The starting design was a 116-residue nanobody directed at a bacterial Fe-S hydro-lyase tartrate dehydratase beta-type catalytic domain-containing protein.

Target sequence: MAKIVKIITPLTDEVVSNLKAGDMVSITGYIYTGRDAAHKRLFSLLQKGEKLPIEIRNQIIYYVGPAPAKPGYACGAAGPTTSYRMDPYAPALLDKGLKGMIGKGLRSKEVIESMKKNNAVYFHPLYIFSISLA

Starting nanobody: EVQLVESGGGQVETGGSLRLSCQASGSVSKIYQYAWFRQRPGKEREFVATISSKEDVTTYGSSVKGRFTISRDNAKSTVYLQMNSLKPEDTAVYYCYANLLRDESWGQGTQVTVSS

All structures and effects described here came from computational prediction, and none was measured. Residues are numbered sequentially along each chain, not by an antibody scheme.

The nanobody sat against the target's N-terminal strand, loop and short helix. Binder Gln33 and Asn99 hydrogen-bonded to the strand's backbone, while Thr50 and Tyr97 packed against target Ile8. CDR2 covered target Pro10 and Thr12, and binder Tyr32 lay along the helix. Salt bridges joined binder Lys54, Arg102 and Glu104 to target Glu14, Asp23 and Lys6, respectively.

## Mutant 1: S52H

For S52H, the predicted strength of binding grew. In CDR2, Ser52 had only grazed target Thr12. Histidine packed against that residue and hydrogen-bonded to the backbone of target Pro10, although binder Glu55 lost its bond to the backbone of target Glu14. The larger polar ring probably reached a loop that serine was too short to engage. This mutant became the baseline.

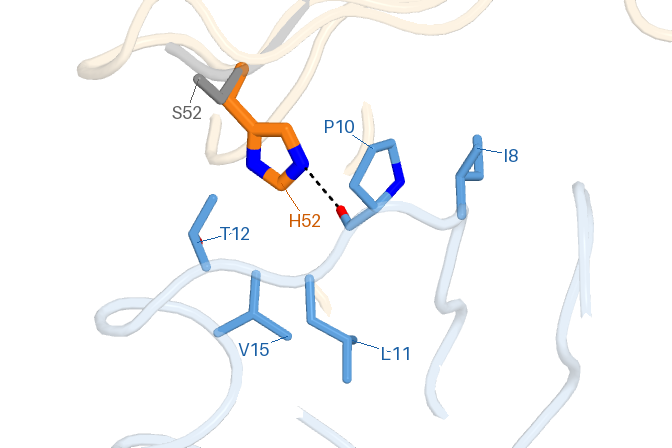
S52H near target Pro10 and Thr12, with the old side chain gray, the new one orange and target residues blue. Throughout, dashed lines are the polar contacts of just the one model drawn; the discussion ignores those that don't recur across predictions.

## Mutant 2: T58W

Relative to the baseline, T58W greatly strengthened the predicted association. Both threonine and tryptophan at this CDR2 position merely brushed target Pro10. Binder Glu55 regained its bond to the backbone of target Glu14, but the contacts do not explain so large an effect. The substitution was carried forward.

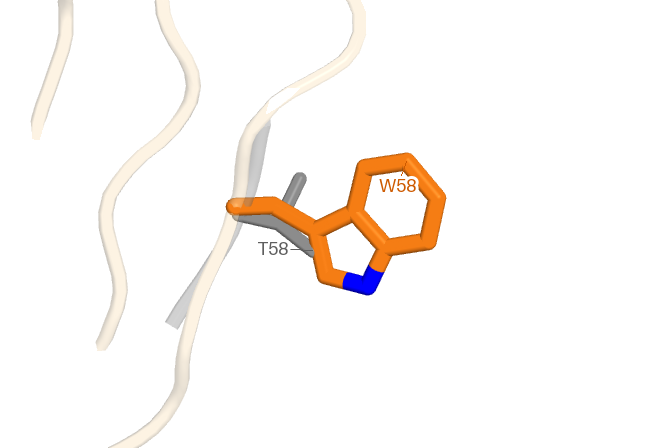
T58W, with no target residue close enough to be drawn.

## Mutant 3: R102P

R102P showed a loss in computed affinity. In CDR3, Arg102 had packed against target Val5, hydrogen-bonded to the Asn18 backbone and paired with Asp23, despite the like charge of Lys20 nearby. Proline, which has no charge or hydrogen-bond donor, only packed against target Lys3. Farther away, binder Glu55 lost both its bonds to the target backbone. These polar losses may have contributed, and the baseline was unchanged.

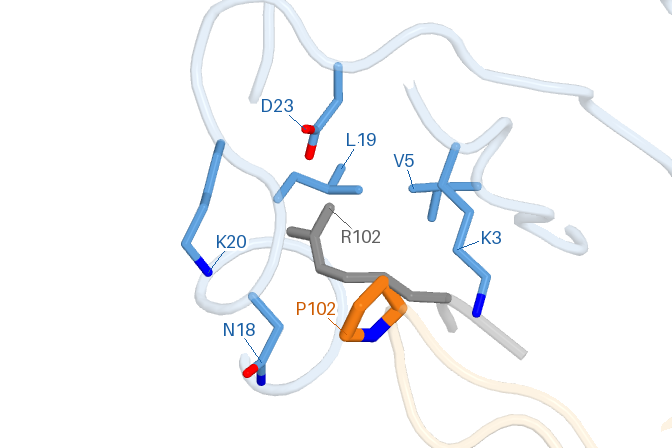
R102P among target Lys3, Val5, Asn18, Lys20 and Asp23.

## Mutant 4: Y32L/T59S

Modeling suggested that, upon Y32L/T59S, the binder gained affinity. In CDR1, Tyr32 had covered target Glu14, Val15 and Asn18 and hydrogen-bonded to Asn18, whereas leucine touched only Glu14. In CDR2, Ser59 kept threonine's contact with target Pro10 but not with Tyr30. Binder Leu101 reached target Leu19 but lost its backbone bond to Lys6.

With contacts mostly lost, the gain had no evident cause, and neither substitution can be credited alone. Both joined the baseline.

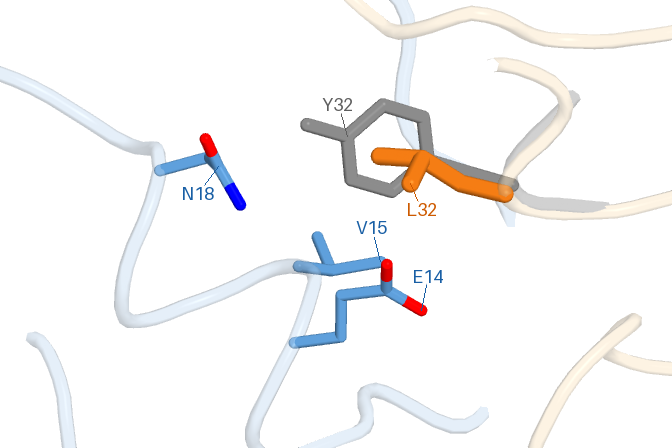
Y32L beside target Glu14, Val15 and Asn18.

## Mutant 5: R102P

On the new baseline, R102P left predicted binding about level. Proline again traded arginine's bonds to target Asn18 and Asp23 for packing against Lys3. This time binder Asp103 formed a salt bridge with target Lys3, while binder Glu104 lost its bridge to Lys6. The new ion pair may have offered some compensation, and the cost of proline appeared to depend on its background. It was not adopted.

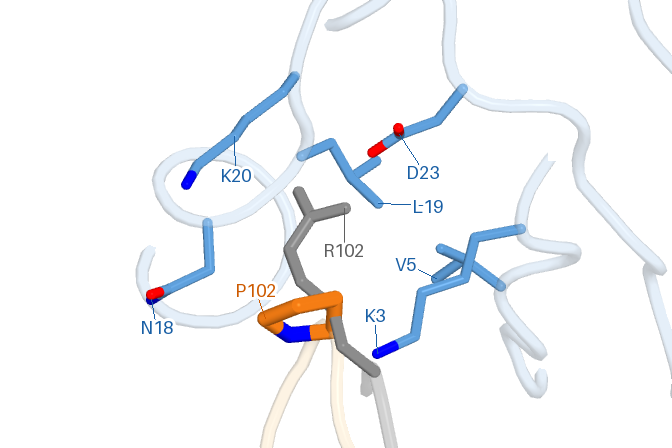
R102P with target Lys3, Val5, Asn18 and Asp23.

## Mutant 6: L101I

For L101I, the modeled strength of binding persisted. In CDR3, Leu101 had rested on target Val5, Asn18 and Leu19, and isoleucine shifted to Val15 and Asn18. This largely nonpolar patch seemed indifferent to where the side chain branched. Leucine stayed.

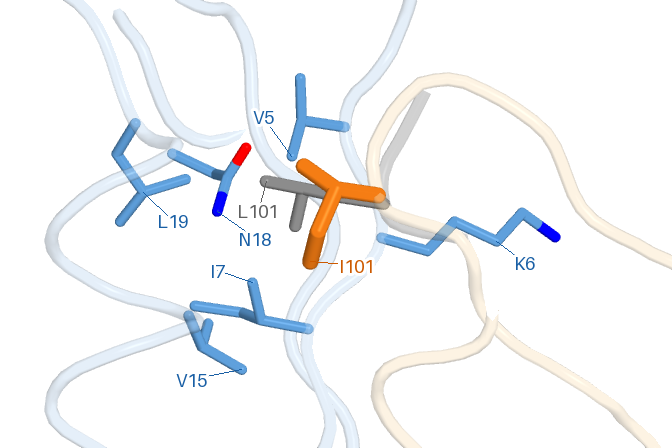
L101I near target Val5, Val15, Asn18 and Leu19.

## Mutant 7: S53T

Relative to the baseline, S53T did not appreciably alter the predicted association. Neither side chain at this CDR2 position made lasting contact with the target. The neighboring binder Lys54 lost its salt bridge to target Glu14, suggesting that this pair contributed little. Serine was kept.

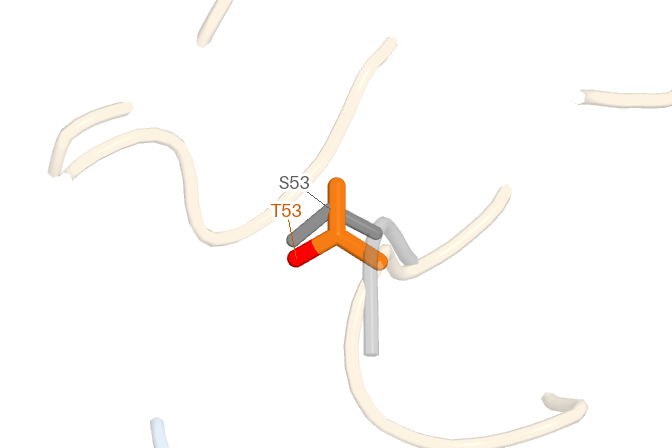
S53T, with no target residue near enough to appear.

## Mutant 8: L32F

L32F brought no real change in computed affinity. Phenylalanine extended leucine's contact with target Glu14 to Val15 and Asn18, much like the original tyrosine, and binder Leu101 recovered its backbone bond to target Lys6. Wider coverage of the helix apparently earned nothing, so Leu32 remained.

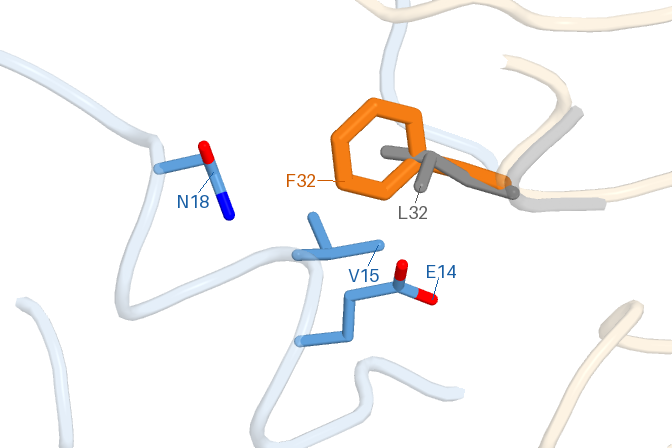
L32F alongside target Glu14, Val15 and Asn18.

## Mutant 9: R102I

Modeling suggested that the binder lost affinity upon R102I. Isoleucine scarcely reached target Val5 and gave up arginine's interactions with Asn18, Lys20 and Asp23. Proline had also lacked those interactions but had found target Lys3, which isoleucine did not. Losing them with nothing in exchange may explain the drop. Arg102 was retained.

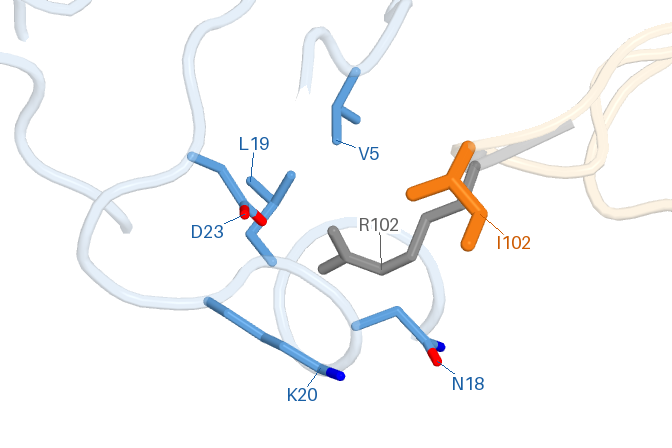
R102I near target Val5, Asn18, Lys20 and Asp23.

## Mutant 10: V57I/L101I

With V57I/L101I, predicted binding moved neither up nor down. In CDR2, Val57 had spanned target Pro10 and Thr12, whereas isoleucine met only Pro10. Ile101 again settled on target Val15 and Asn18. Since L101I alone had been neutral, the extra carbon at position 57 probably mattered little. Neither substitution was kept.

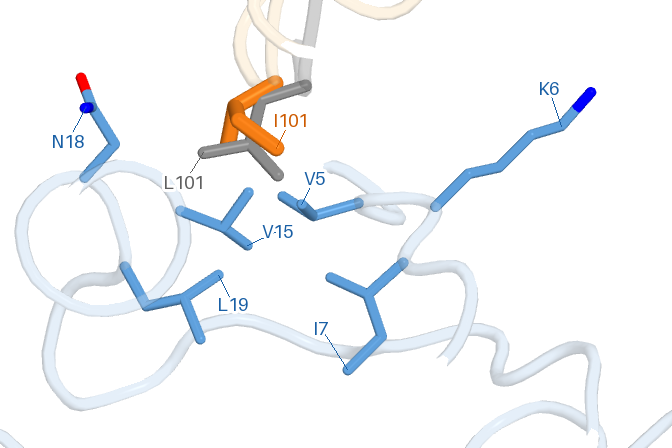
L101I near target Val5, Val15, Asn18 and Leu19.

## Mutant 11: N99E

For N99E, the predicted strength of binding shrank. In CDR3, Asn99 had hydrogen-bonded to the backbone of target Lys6. Glutamate packed against that lysine but formed neither this bond nor a salt bridge. An amide can donate a hydrogen bond and a carboxylate cannot, so the strand probably needed a donor or a shorter side chain here. The baseline stood.

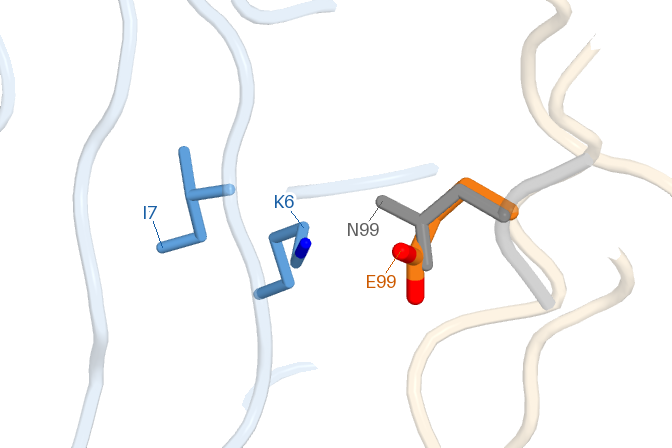
N99E beside target Lys6 and Ile7.

## Mutant 12: L101I/R102P

Relative to the baseline, L101I/R102P left the modeled association about the same. Ile101 covered all of leucine's partners plus target Val15. Pro102 packed against target Lys3 and made a backbone hydrogen bond to it, while the binder's salt bridges to target Asp23 and Lys6 disappeared. The new contacts may have offset those losses. The pair was not carried forward.

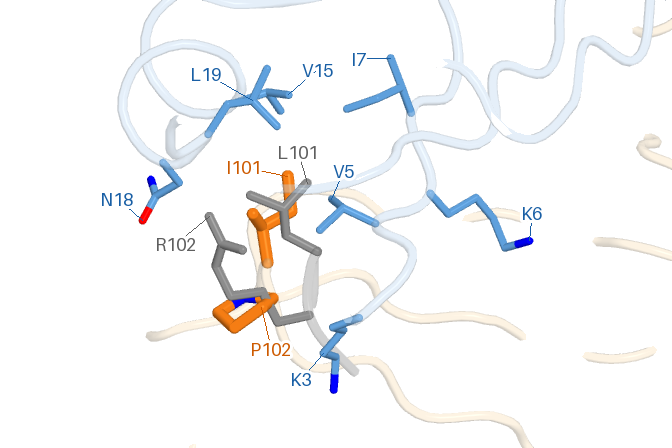
L101I/R102P with target Lys3, Val5, Val15, Asn18 and Leu19.

## Mutant 13: D103G

D103G produced no clear change in computed affinity. In CDR3, Asp103 had only skimmed target Lys3, and glycine made no persistent contact. The acid seemed dispensable while it lacked a firm partner, but removing it offered no advantage, so it stayed.

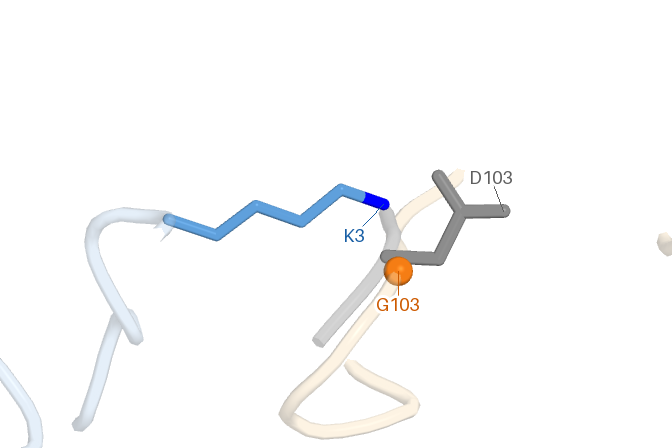
D103G near target Lys3.

## Mutant 14: V57A

Modeling suggested that the binder retained its affinity upon V57A. Alanine kept valine's contact with target Pro10 but not with Thr12. Nearby, binder Ser59 exchanged its packing on Pro10 for a hydrogen bond to the backbone of target Thr9. As with isoleucine, the size of this nonpolar side chain appeared unimportant. Val57 remained.

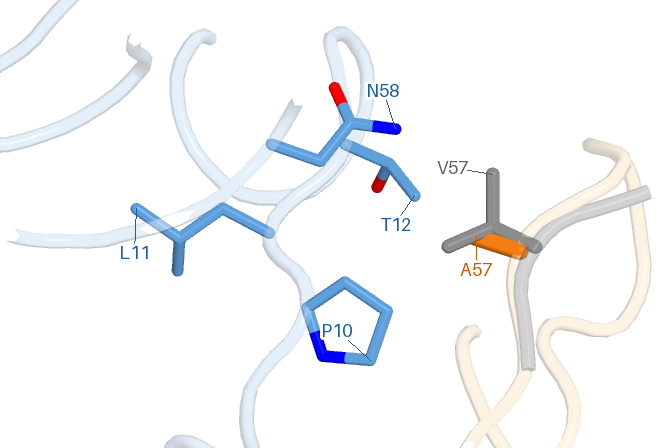
V57A near target Pro10, Leu11 and Thr12.

## Mutant 15: L101G

Predicted binding held steady with L101G. Glycine gave up leucine's packing and made only glancing contact with target Val5 and Asn18, so the leucine probably supplied little net benefit. Binder Asn99 also lost its bond to target Lys6 without an overall penalty, which suggests that N99E had cost more than that bond alone, perhaps through added length or charge. The baseline was unchanged.

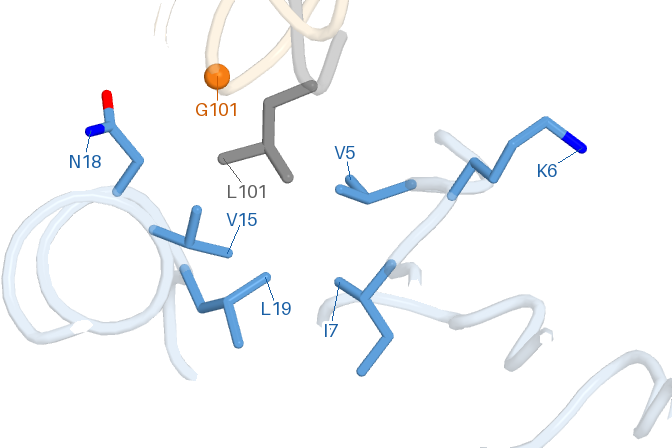
L101G near target Val5, Asn18 and Leu19.

## Mutant 16: L101I/D103K

For L101I/D103K, the predicted strength of binding stayed about the same. Isoleucine once more moved to target Val15 and Asn18. Lys103 lost aspartate's faint contact with target Lys3 and found no other partner, probably leaving the reversed charge too distant to matter. Neither substitution was adopted.

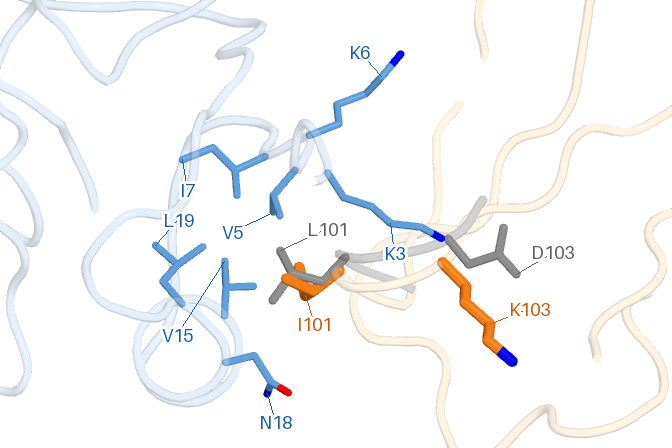
L101I/D103K with target Lys3, Val5, Val15 and Asn18.

## Mutant 17: H52R

Relative to the baseline, H52R greatly weakened the predicted association. Arginine preserved histidine's contacts with target Pro10 and Thr12 and added a hydrogen bond to the Ile8 backbone. However, binder Lys54 stopped packing against target Glu14, and binder Glu55 lost its bond to Asp13 and lay near the like charge of Glu14.

Similar shifts had occurred in neutral mutants, so they do not account for the size of the drop. A long, charged side chain may have been costly to accommodate against this loop. His52 stayed.

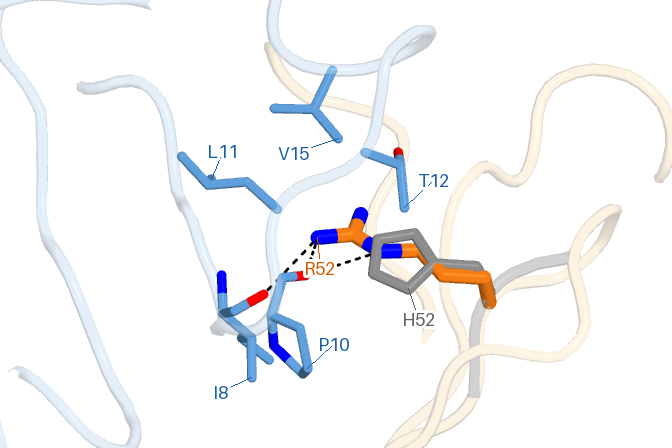
H52R near target Ile8, Pro10 and Thr12.

## Mutant 18: W58R

W58R gave essentially no change in computed affinity. Like tryptophan, arginine hardly met target Pro10, and binder Glu55 lost its bond to the backbone of target Asp13. The earlier gain therefore did not seem to require an aromatic ring. Replacing threonine with a larger residue may instead have influenced the shape of CDR2. Trp58 was kept.

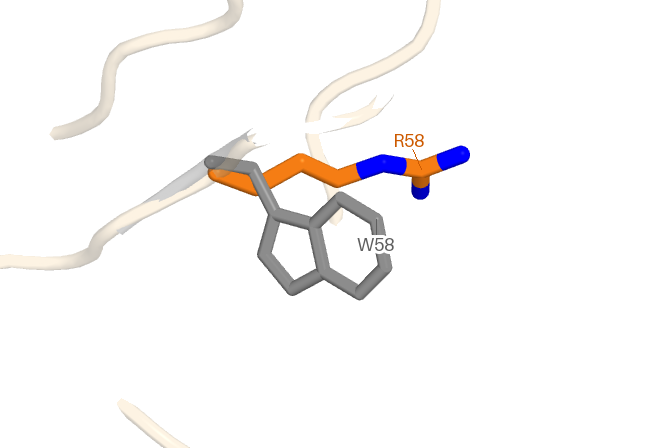
W58R, with no target residue within drawing range.

## The resulting design

The best design carried Y32L/S52H/T58W/T59S. It was predicted to bind far better than the start, with a confidently modeled interface.

Final nanobody: EVQLVESGGGQVETGGSLRLSCQASGSVSKILQYAWFRQRPGKEREFVATIHSKEDVWSYGSSVKGRFTISRDNAKSTVYLQMNSLKPEDTAVYYCYANLLRDESWGQGTQVTVSS

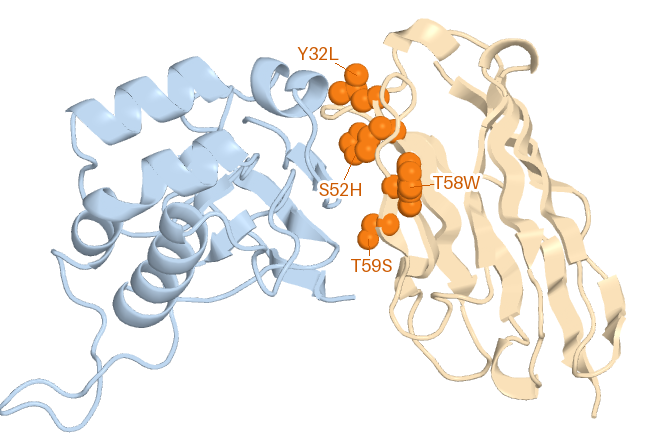
The whole final complex, with the target pale blue, the binder pale orange and side chains that differ from the start as orange spheres.

The predictions favored a binder that combined backbone hydrogen bonds with nonpolar packing along the target's N-terminal segment. Binder Phe37, Phe47, Thr50 and Tyr97 surrounded target Ile8, Gln33 bonded to its backbone, and Tyr60 and Ser62 bonded to target Tyr30. These positions were never varied, so their importance is inferred from the structure alone.

Among the varied positions, the predictions favored histidine at 52 against target Pro10 and Thr12, the short neutral amide of asparagine at 99 beside Lys6, and arginine at 102 facing Asn18 and Asp23. They also preferred a large residue to threonine at 58, despite its minimal contact. Leu32 and Ser59 helped as a pair, while positions 53, 57, 101 and 103 tolerated every substitution tried.

The predictions argued against arginine at 52, glutamate at 99 and isoleucine at 102, where proline was at best neutral. Extra packing on the target helix brought no predicted benefit, and an added hydrogen bond did not guarantee one.